# Designing a minibinder against a Roseivivax NUDIX domain protein

The target is a NUDIX domain protein from Roseivivax.

Target sequence: MSNMCSRKLGINMEDGFHGAKLVLTLGSKLVVLRRDARPDLLWPGMLDLPGGAREGVETPQECALREVREETGLALSADHITDTLVRRDVRGAAFFFRIALETGWERKLHKGPEGQGLMLMRPEVFIHSNEAIPHFRTVVRRMMTLPDA

Starting binder sequence: MTADREGRHFEIRELPSDDPDIFHYAVAVTEGDGEPIPYRLTLRRYPDGSVTVSADEESQKKGKVAYYLAGNSAIAVYFEFN

Predicted starting complex, target first:
């Protein structure tokens, strides 16, 4: 019997990813970061999600978890992830992971090294805000409204 | 289709779907010498080319690390053929 139907996969989207972010909620509130307002930055002063650019050989999950720890102080693990969204662009794949934590985790928050303030807001506020990075509004809307599988 | 990653073995099978924008996958994940753990994953594609992957409620109650890795394997299968 030929084994041509039993084909090995590389996870090529993970190998070509450029960044990873979280749609992270604490109870009913979305964790949001305000970007520095300096005019030389991309999306200056806009609302952003925790996460950032890939460093080294890390996986998308490792990237997002490393960044959120730096930015918020929360030590999360891949066990907290419930859903994944992937977008492609000219730089490769951008990964977004859904993490929903119960109320009380906000006591562990502290400011990250980005200089942008942490904020908690209802997801609906972020989704409809003209101050939020436009394509992240779409990501949050989709991940907060996922149907049952 | 199969995949191996960091001591885990994945066996992925696409299931029938009545919706052209929804894909269903059965993924069996084996960790070391353990029994395969079955997951059911649903992928939804959107007009802008993005995709979401989620597990059914029964699958969400199983081994947490293997759960998100099963989702990544479904994503990989989807992009291989689409």
């Amino acid at each position: 019997m030929s084994n041509m139907c039993s084909r090995k996969l590389g996870i090529n989207m993970e190998d070509g990813f450029h960044g990873a972010k979280l749609v992270l909620t604490l109870g009913s509130k979305l964790v949001v970061l305000r970007r520095d307002a300096r005019p030389d930055l991309l999306w200056p002063g806009m609302l952003d999600l925790p996460g950032g650019a890939r460093e080294g050989v890390e996986t998308p999950q490792e990237c997002a978890l490393r960044e959120v720890r730096e930015e918020t102080g929360l030590a999360l693990s891949a066990d907290h992830i419930t859903d994944t969204l992937v977008r492609r662009d000219v730089r490769g794949a951008a990964f977004f992971f859904r993490i929903a934590l119960e109320t009380g985790w906000e006591r562990k928050l502290h400011k990250g090294p980005e200089g942008q303030g942490l904020m908690l807001m209802r997801p609906e506020v972020f989704i409809h805000s003209n101050e939020a990075i436009p394509h992240f509004r779409t990501v949050v809307r989709r991940m907060m409204t996922l149907p049952d599988a | 289709m199969t995949a191996d990653r960091e001591g885990r073995h994945f066996e992925i099978r696409e299931l029938p779907s009545d919706d052209p924008d929804i894909f269903h996958y059965a993924v069996a994940v084996t960790e070391g010498d353990g029994e395969p753990i079955p997951y059911r994953l649903t992928l939804r594609r959107y007009p802008d080319g993005s995709v979401t992957v989620s597990a059914d409620e029964e699958s969400q109650k199983k081994g947490k690390v293997a759960y998100y890795l099963a989702g990544n394997s479904a994503i990989a299968v989807y992009f291989e053929f689409n």

Every structure and outcome here comes from computational prediction, with no binding measured in the laboratory.

## 1. G71Q

With G71Q, the binder ends up binding far better in the prediction. G71, on the binder's second helix, makes no lasting contact with the target. Glutamine reaches across to a target strand, lying against D83 and hydrogen bonding to the backbone of T82 and T84 and to the T84 side chain. Filling an empty space with a side chain that suits this polar surface probably explains the gain. The mutant becomes the current lead.

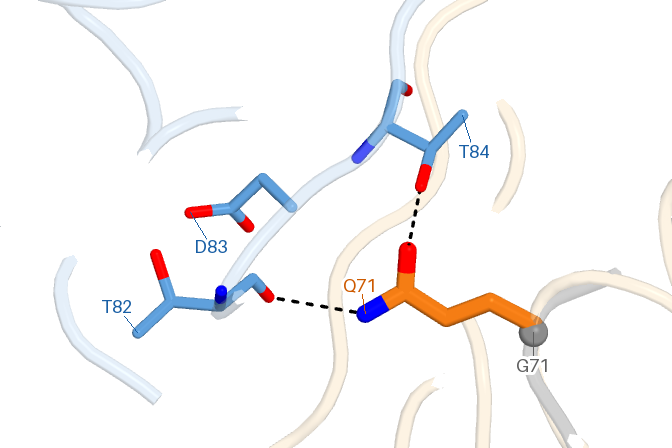
G71Q beside target T82, D83 and T84, with the old residue in gray, the new one in orange and the target's residues in blue. In every panel, a dashed line is a polar contact in that particular model; the text goes by what most predictions agree on, which may be fewer bonds.

## 2. D48E

What D48E produces is essentially unaltered predicted binding. D48, in a binder loop, forms a salt bridge with target R142, and glutamate does the same. The loop seems able to accommodate either length of acidic side chain. The current lead keeps D48.

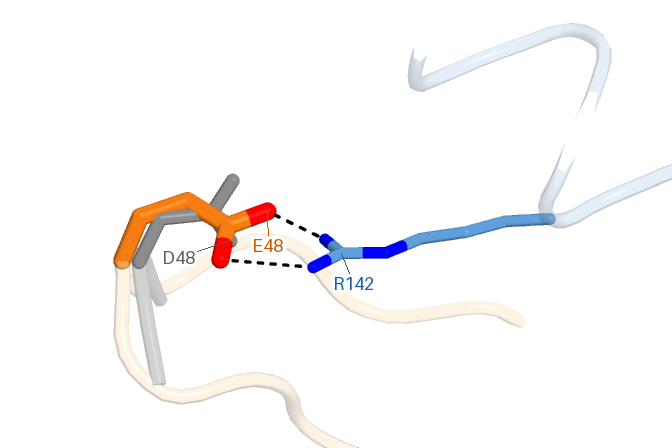
D48E near target R142.

## 3. Y68K + E80V

Y68K + E80V: a far worse binder, according to the prediction. Both positions lie on the binder's second helix. Y68 rests against target Q61 and A78, whereas lysine reaches only Q61. Valine at 80 touches target K8 but gives up the glutamate's salt bridge with target R7. Either replacement could be responsible, and neither is kept.

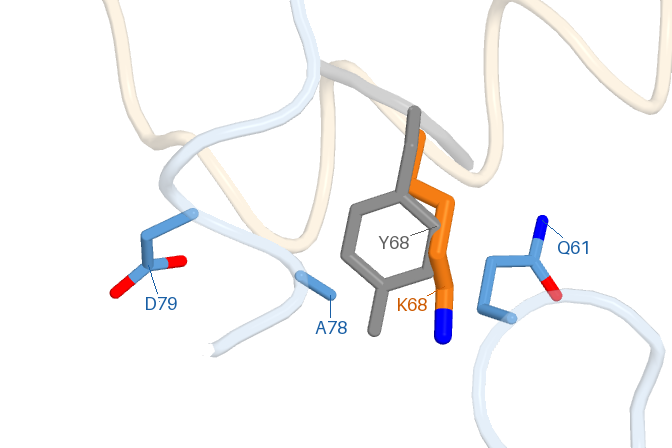
Y68K with target Q61, A78 and D79.

## 4. A76D

As for A76D, the binder is predicted to bind better. On the second helix, alanine touches target L9. Aspartate instead meets target I11 and N12 and accepts a hydrogen bond from the backbone of M13, a natural pairing for a carboxylate.

The binder's first strand also adjusts: T2 gains backbone hydrogen bonds with target R7 and L9, while R5 loses its salt bridge with target E14. The benefit may therefore come from the wider rearrangement as much as from the aspartate's own bond. This mutant becomes the current lead.

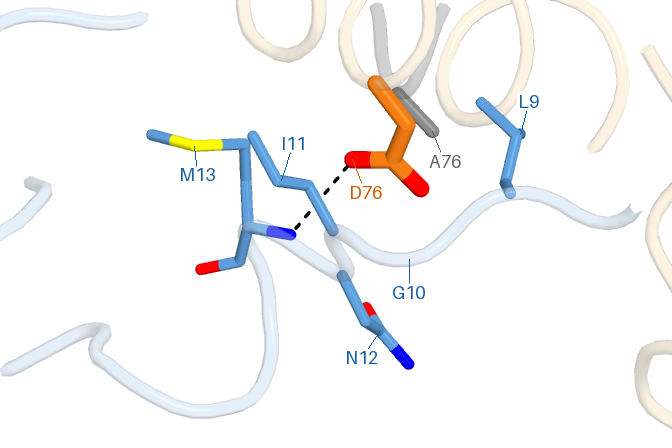
A76D alongside target L9, G10, I11, N12 and M13.

## 5. Y46W

Y46W produces little change in modelled binding. Y46, on the binder's fourth strand, lies against target R142, and so does tryptophan. Both offer a flat aromatic face of the kind that suits arginine, and the larger ring brings no evident advantage. Y46 stays.

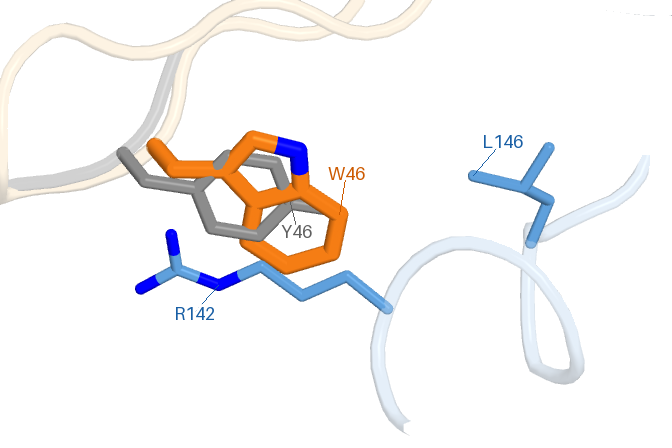
Y46W with target R142 and L146.

## 6. N72L

N72L: no real change in predicted binding. N72, on the binder's second helix, hydrogen bonds to target E14 and Q61. Leucine gives up those bonds and touches target F95, so a nonpolar contact appears to compensate for the polar ones. The current lead is unchanged.

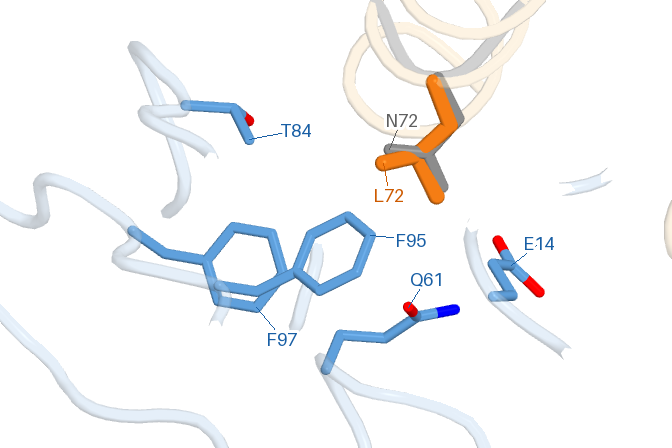
N72L among target E14, Q61, T84, F95 and F97.

## 7. D48Q + F79L

With D48Q + F79L, the binder ends up binding far worse in the model. Glutamine in the binder's loop still hydrogen bonds to target R142 but lacks the charge for a salt bridge. On the second helix, F79 contacts target M13 and R88, while the smaller leucine touches I11 instead. Lost charge pairing and lost aromatic surface are both plausible causes, and this mutant cannot separate them. Both replacements are dropped.

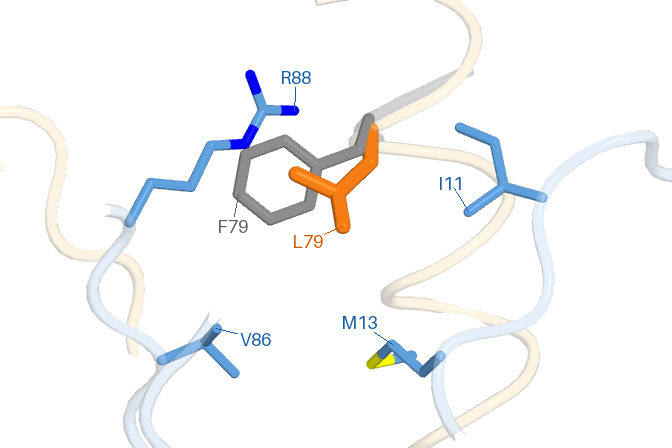
F79L with target I11, M13, V86 and R88.

## 8. Y68F

What Y68F produces is weaker predicted binding. Phenylalanine touches target Q61 and A78 just as tyrosine does, so the contacts at this position do not explain the decline. Nearby, binder Q71 loses its contact with target D83 and its hydrogen bond to the T84 backbone, which may indicate a small shift of the helix. The current lead retains Y68.

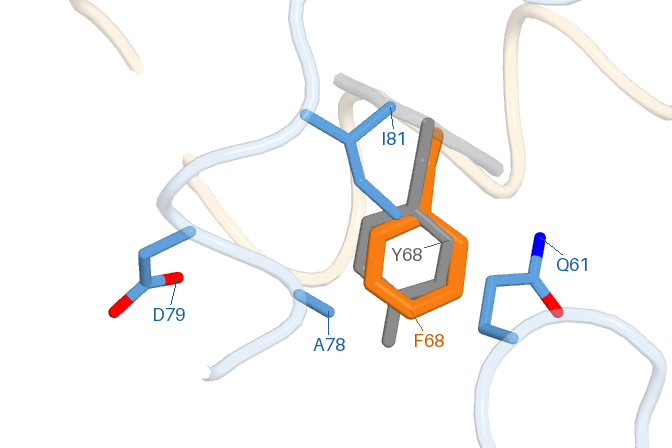
Y68F beside target Q61, A78, D79 and I81.

## 9. Y46L

Y46L: a much worse binder in the prediction. Leucine still touches target R142, but binder S50 loses its hydrogen bond to that arginine, and binder Y67 loses its bond to the backbone of target T82. Since tryptophan is tolerated at 46 and leucine is not, an aromatic ring probably helps hold R142 where its other binder partners can reach it. The replacement is discarded.

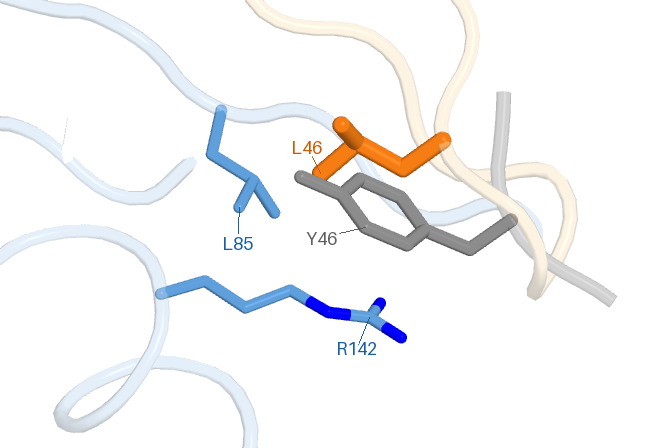
Y46L with target L85 and R142.

## 10. N72F + S73V

As for N72F + S73V, the binder is expected to bind better. Phenylalanine at 72 trades the asparagine's hydrogen bonds for a broad contact with target E14, Q61, T84, F95 and F97. Its neighbor on the helix, position 73, only grazes target L9 as either serine or valine.

The contacts suggest that the ring fills a partly aromatic pocket that leucine only began to occupy, although no mutant tests N72F alone. Both replacements enter the current lead.

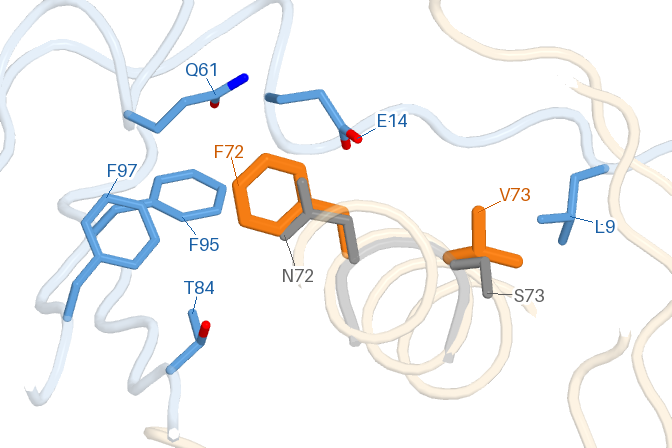
N72F + S73V with target L9, E14, Q61, T84, F95 and F97.

## 11. Y67M + Q71M

Y67M + Q71M produces about the same computed binding. On the binder's second helix, Y67 lies against target T82 and hydrogen bonds to its backbone, whereas methionine only brushes I81 and T82. Methionine at 71 loses the glutamine's hydrogen bonds but sits against target T82 and D83. Occupying the space at 71 may thus matter more than any particular bond, though the two replacements could also offset each other. The pair is not adopted.

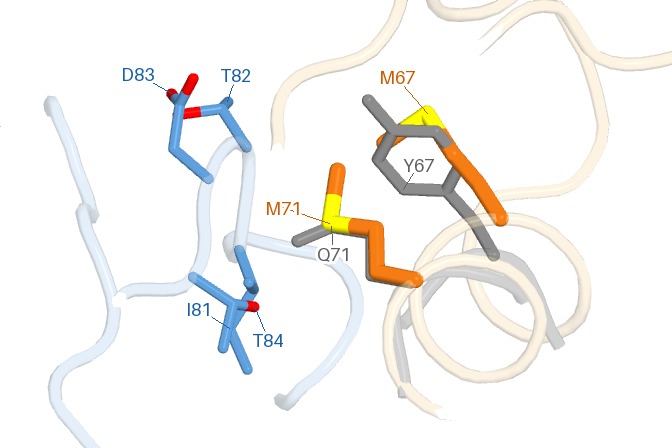
Y67M + Q71M beside target I81, T82, D83 and T84.

## 12. Y67M + Y68V

Y67M + Y68V: a better binder, as modelled. M67 keeps contact with target T82 without the tyrosine's hydrogen bond. Y68 spans target Q61, A78 and I81, while valine touches only I81. Elsewhere, binder Q60 gains a hydrogen bond to the backbone of target T82, F72 reaches target P60, and F81 meets target R7.

Removing two bulky rings may let the binder settle more favorably, but the credit belongs to the pair. This mutant becomes the current lead.

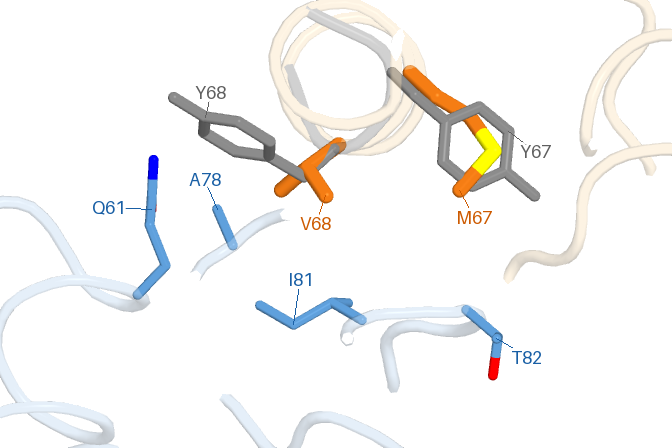
Y67M + Y68V with target Q61, A78, I81 and T82.

## 13. S54T

With S54T, the binder ends up with much the same predicted binding as before. S54, on the binder's fifth strand, makes only glancing contact with target D83. Threonine, larger by a methyl group, rests against target D83 and L146, yet the added contact brings no clear benefit. S54 is retained.

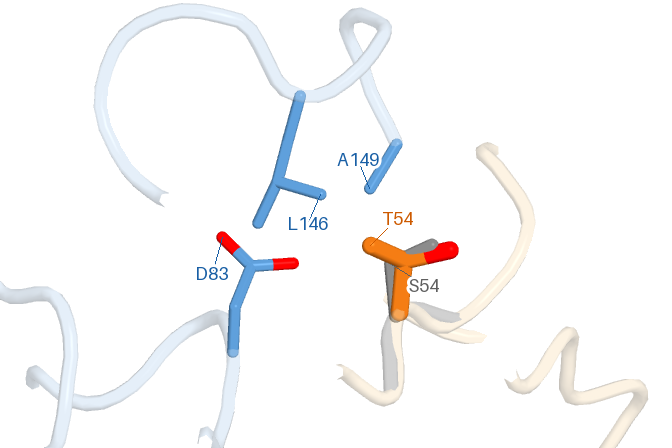
S54T near target D83, L146 and A149.

## 14. V68W

What V68W produces is far weaker modelled binding. Tryptophan exchanges valine's contact with target I81 for contacts with Q61 and A78. Binder Q60 and M67 both lose their hold on target T82, and binder R5 loses its salt bridge with target E14. The large ring probably props the helix away from its preferred position. Size cannot be the whole explanation at 68, however, since phenylalanine fares worse than tyrosine. The current lead keeps V68.

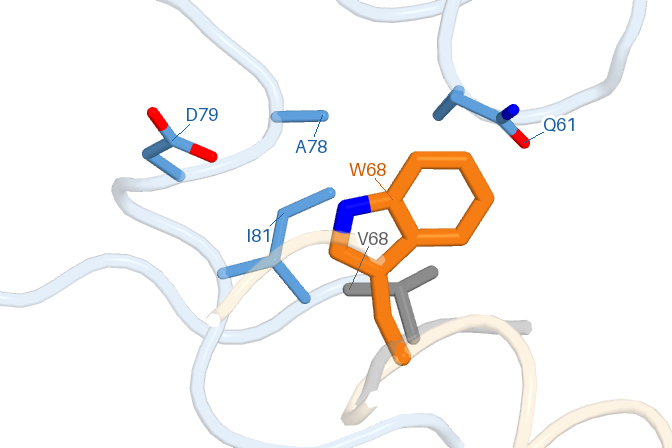
V68W beside target Q61, A78, D79 and I81.

## 15. D76A

D76A: no appreciable change in predicted binding. This reverses mutant 4 in a binder that has since acquired other replacements. Aspartate contacts target I11 and N12 and hydrogen bonds to the M13 backbone, but it also sits near the negative charge of target E14. Alanine sheds both the bond and the likely repulsion, and touches target L9 and I11. These effects may cancel, and the aspartate's earlier advantage appears to depend on its surroundings. D76 stays.

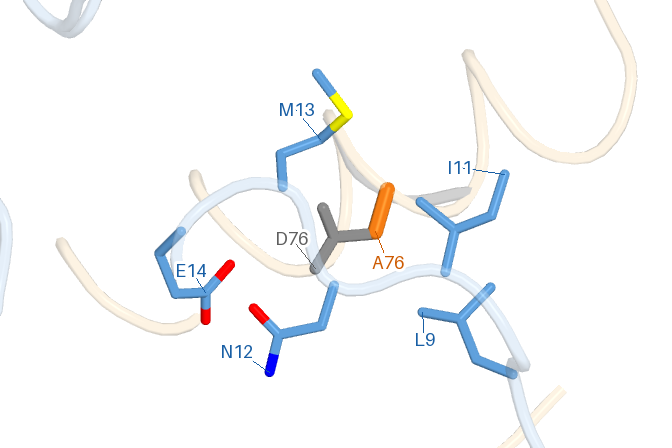
D76A alongside target L9, I11, N12, M13 and E14.

## 16. V65W + I75T

As for V65W + I75T, the binder binds worse in the prediction. Both positions are on the second helix. V65 hardly reaches target A78 and D79, while tryptophan lies against Q61 and A78. I75 covers target T84 and V86, but the smaller, more polar threonine touches only V86. Binder Q71 and F72 also lose interactions with T84. Added bulk at 65, reduced nonpolar surface at 75, or both could account for the decline. Neither is carried forward.

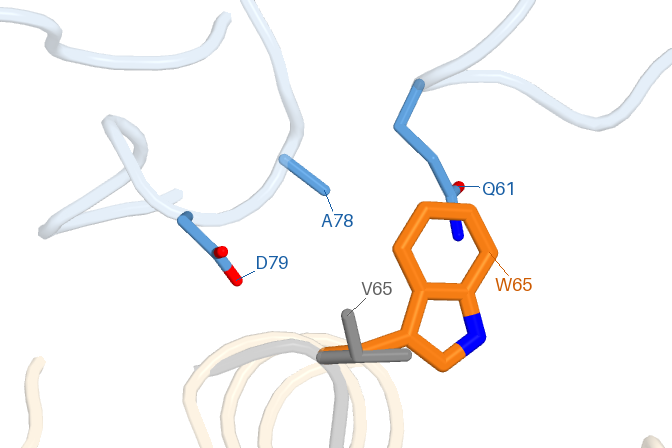
V65W with target Q61, A78 and D79.

## 17. V51S + E80Q

V51S + E80Q leaves computed binding essentially unaltered. Position 51, on the binder's fifth strand, pairs with target V86 through backbone hydrogen bonding, which serine preserves. Q80 loses the salt bridge with target R7 but, like glutamate, touches target L9 and I11 and hydrogen bonds to the backbone of G10 and I11. In this design, the fit against the target loop seems to matter more than the charge. The current lead remains as it is.

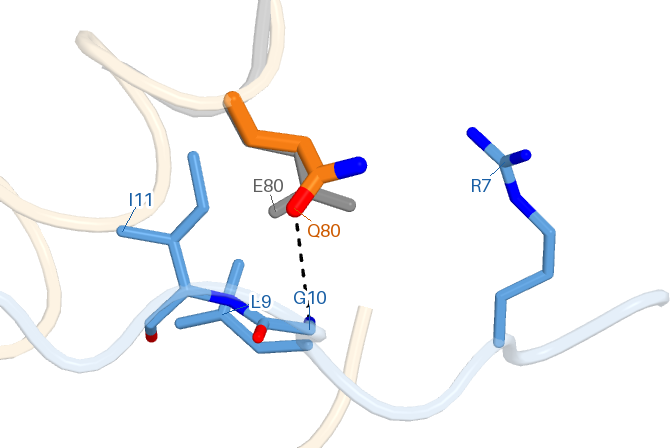
E80Q with target R7, L9, G10 and I11.

## 18. T2Y

T2Y: a far worse binder, by the prediction. T2, on the binder's first strand, forms backbone hydrogen bonds with target R7 and L9. Tyrosine makes no stable contact with the target, and the binder adopts a different pose. Threonine favors strand conformations and may help maintain this pairing, but with the pose changed the cause is uncertain. The replacement is not kept.

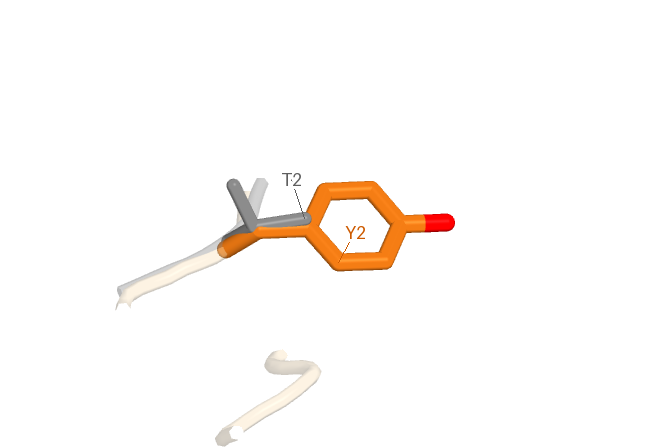
T2Y, with the old binder laid onto the new pose and no target residue close enough to draw.

## The resulting design

The best design is mutant 12, which carries Y67M + Y68V + G71Q + N72F + S73V + A76D, all on the second helix. It is predicted to bind far better than the starting binder, with a confidently modelled interface.

Final binder sequence: MTADREGRHFEIRELPSDDPDIFHYAVAVTEGDGEPIPYRLTLRRYPDGSVTVSADEESQKKGKVAMVLAQFVAIDVYFEFN

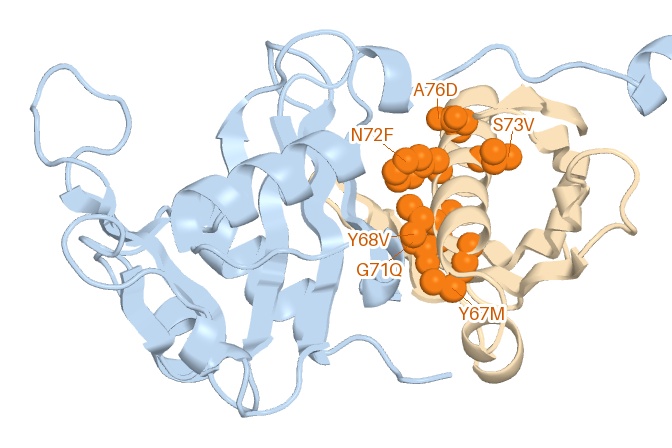
The final complex, with the target in pale blue, the binder in pale orange and the side chains that differ from the start as orange spheres.

## What the predictions favor against this target

The predictions favor a binder held by backbone pairing at two sites: binder V51 and V53 with target V86 and T84, and binder T2 with target R7 and L9. Serine is tolerated at 51, but tyrosine at 2 should be avoided.

The second helix supplies most of the side-chain contacts. Position 71 favors a side chain long enough to reach the target strand at T82 to T84, with glutamine giving a large predicted gain over glycine. Phenylalanine at 72, introduced with V73, fills the pocket at target F95 and F97. Methionine at 67 and a small valine at 68 are favored together, whereas tryptophan and phenylalanine at 68 are disfavored. I75 and F79 are best left large and nonpolar, and bulk at 65 is suspect, though each was changed only as part of a pair. Position 76 accepts aspartate or alanine in the final setting, and 80 accepts glutamate or glutamine, both of which hydrogen bond to the target loop. Y68K + E80V is a combination to avoid.

Around target R142, the predictions favor an aromatic residue at binder position 46 rather than leucine. Either acidic residue serves at 48, and keeping that negative charge is the safer choice.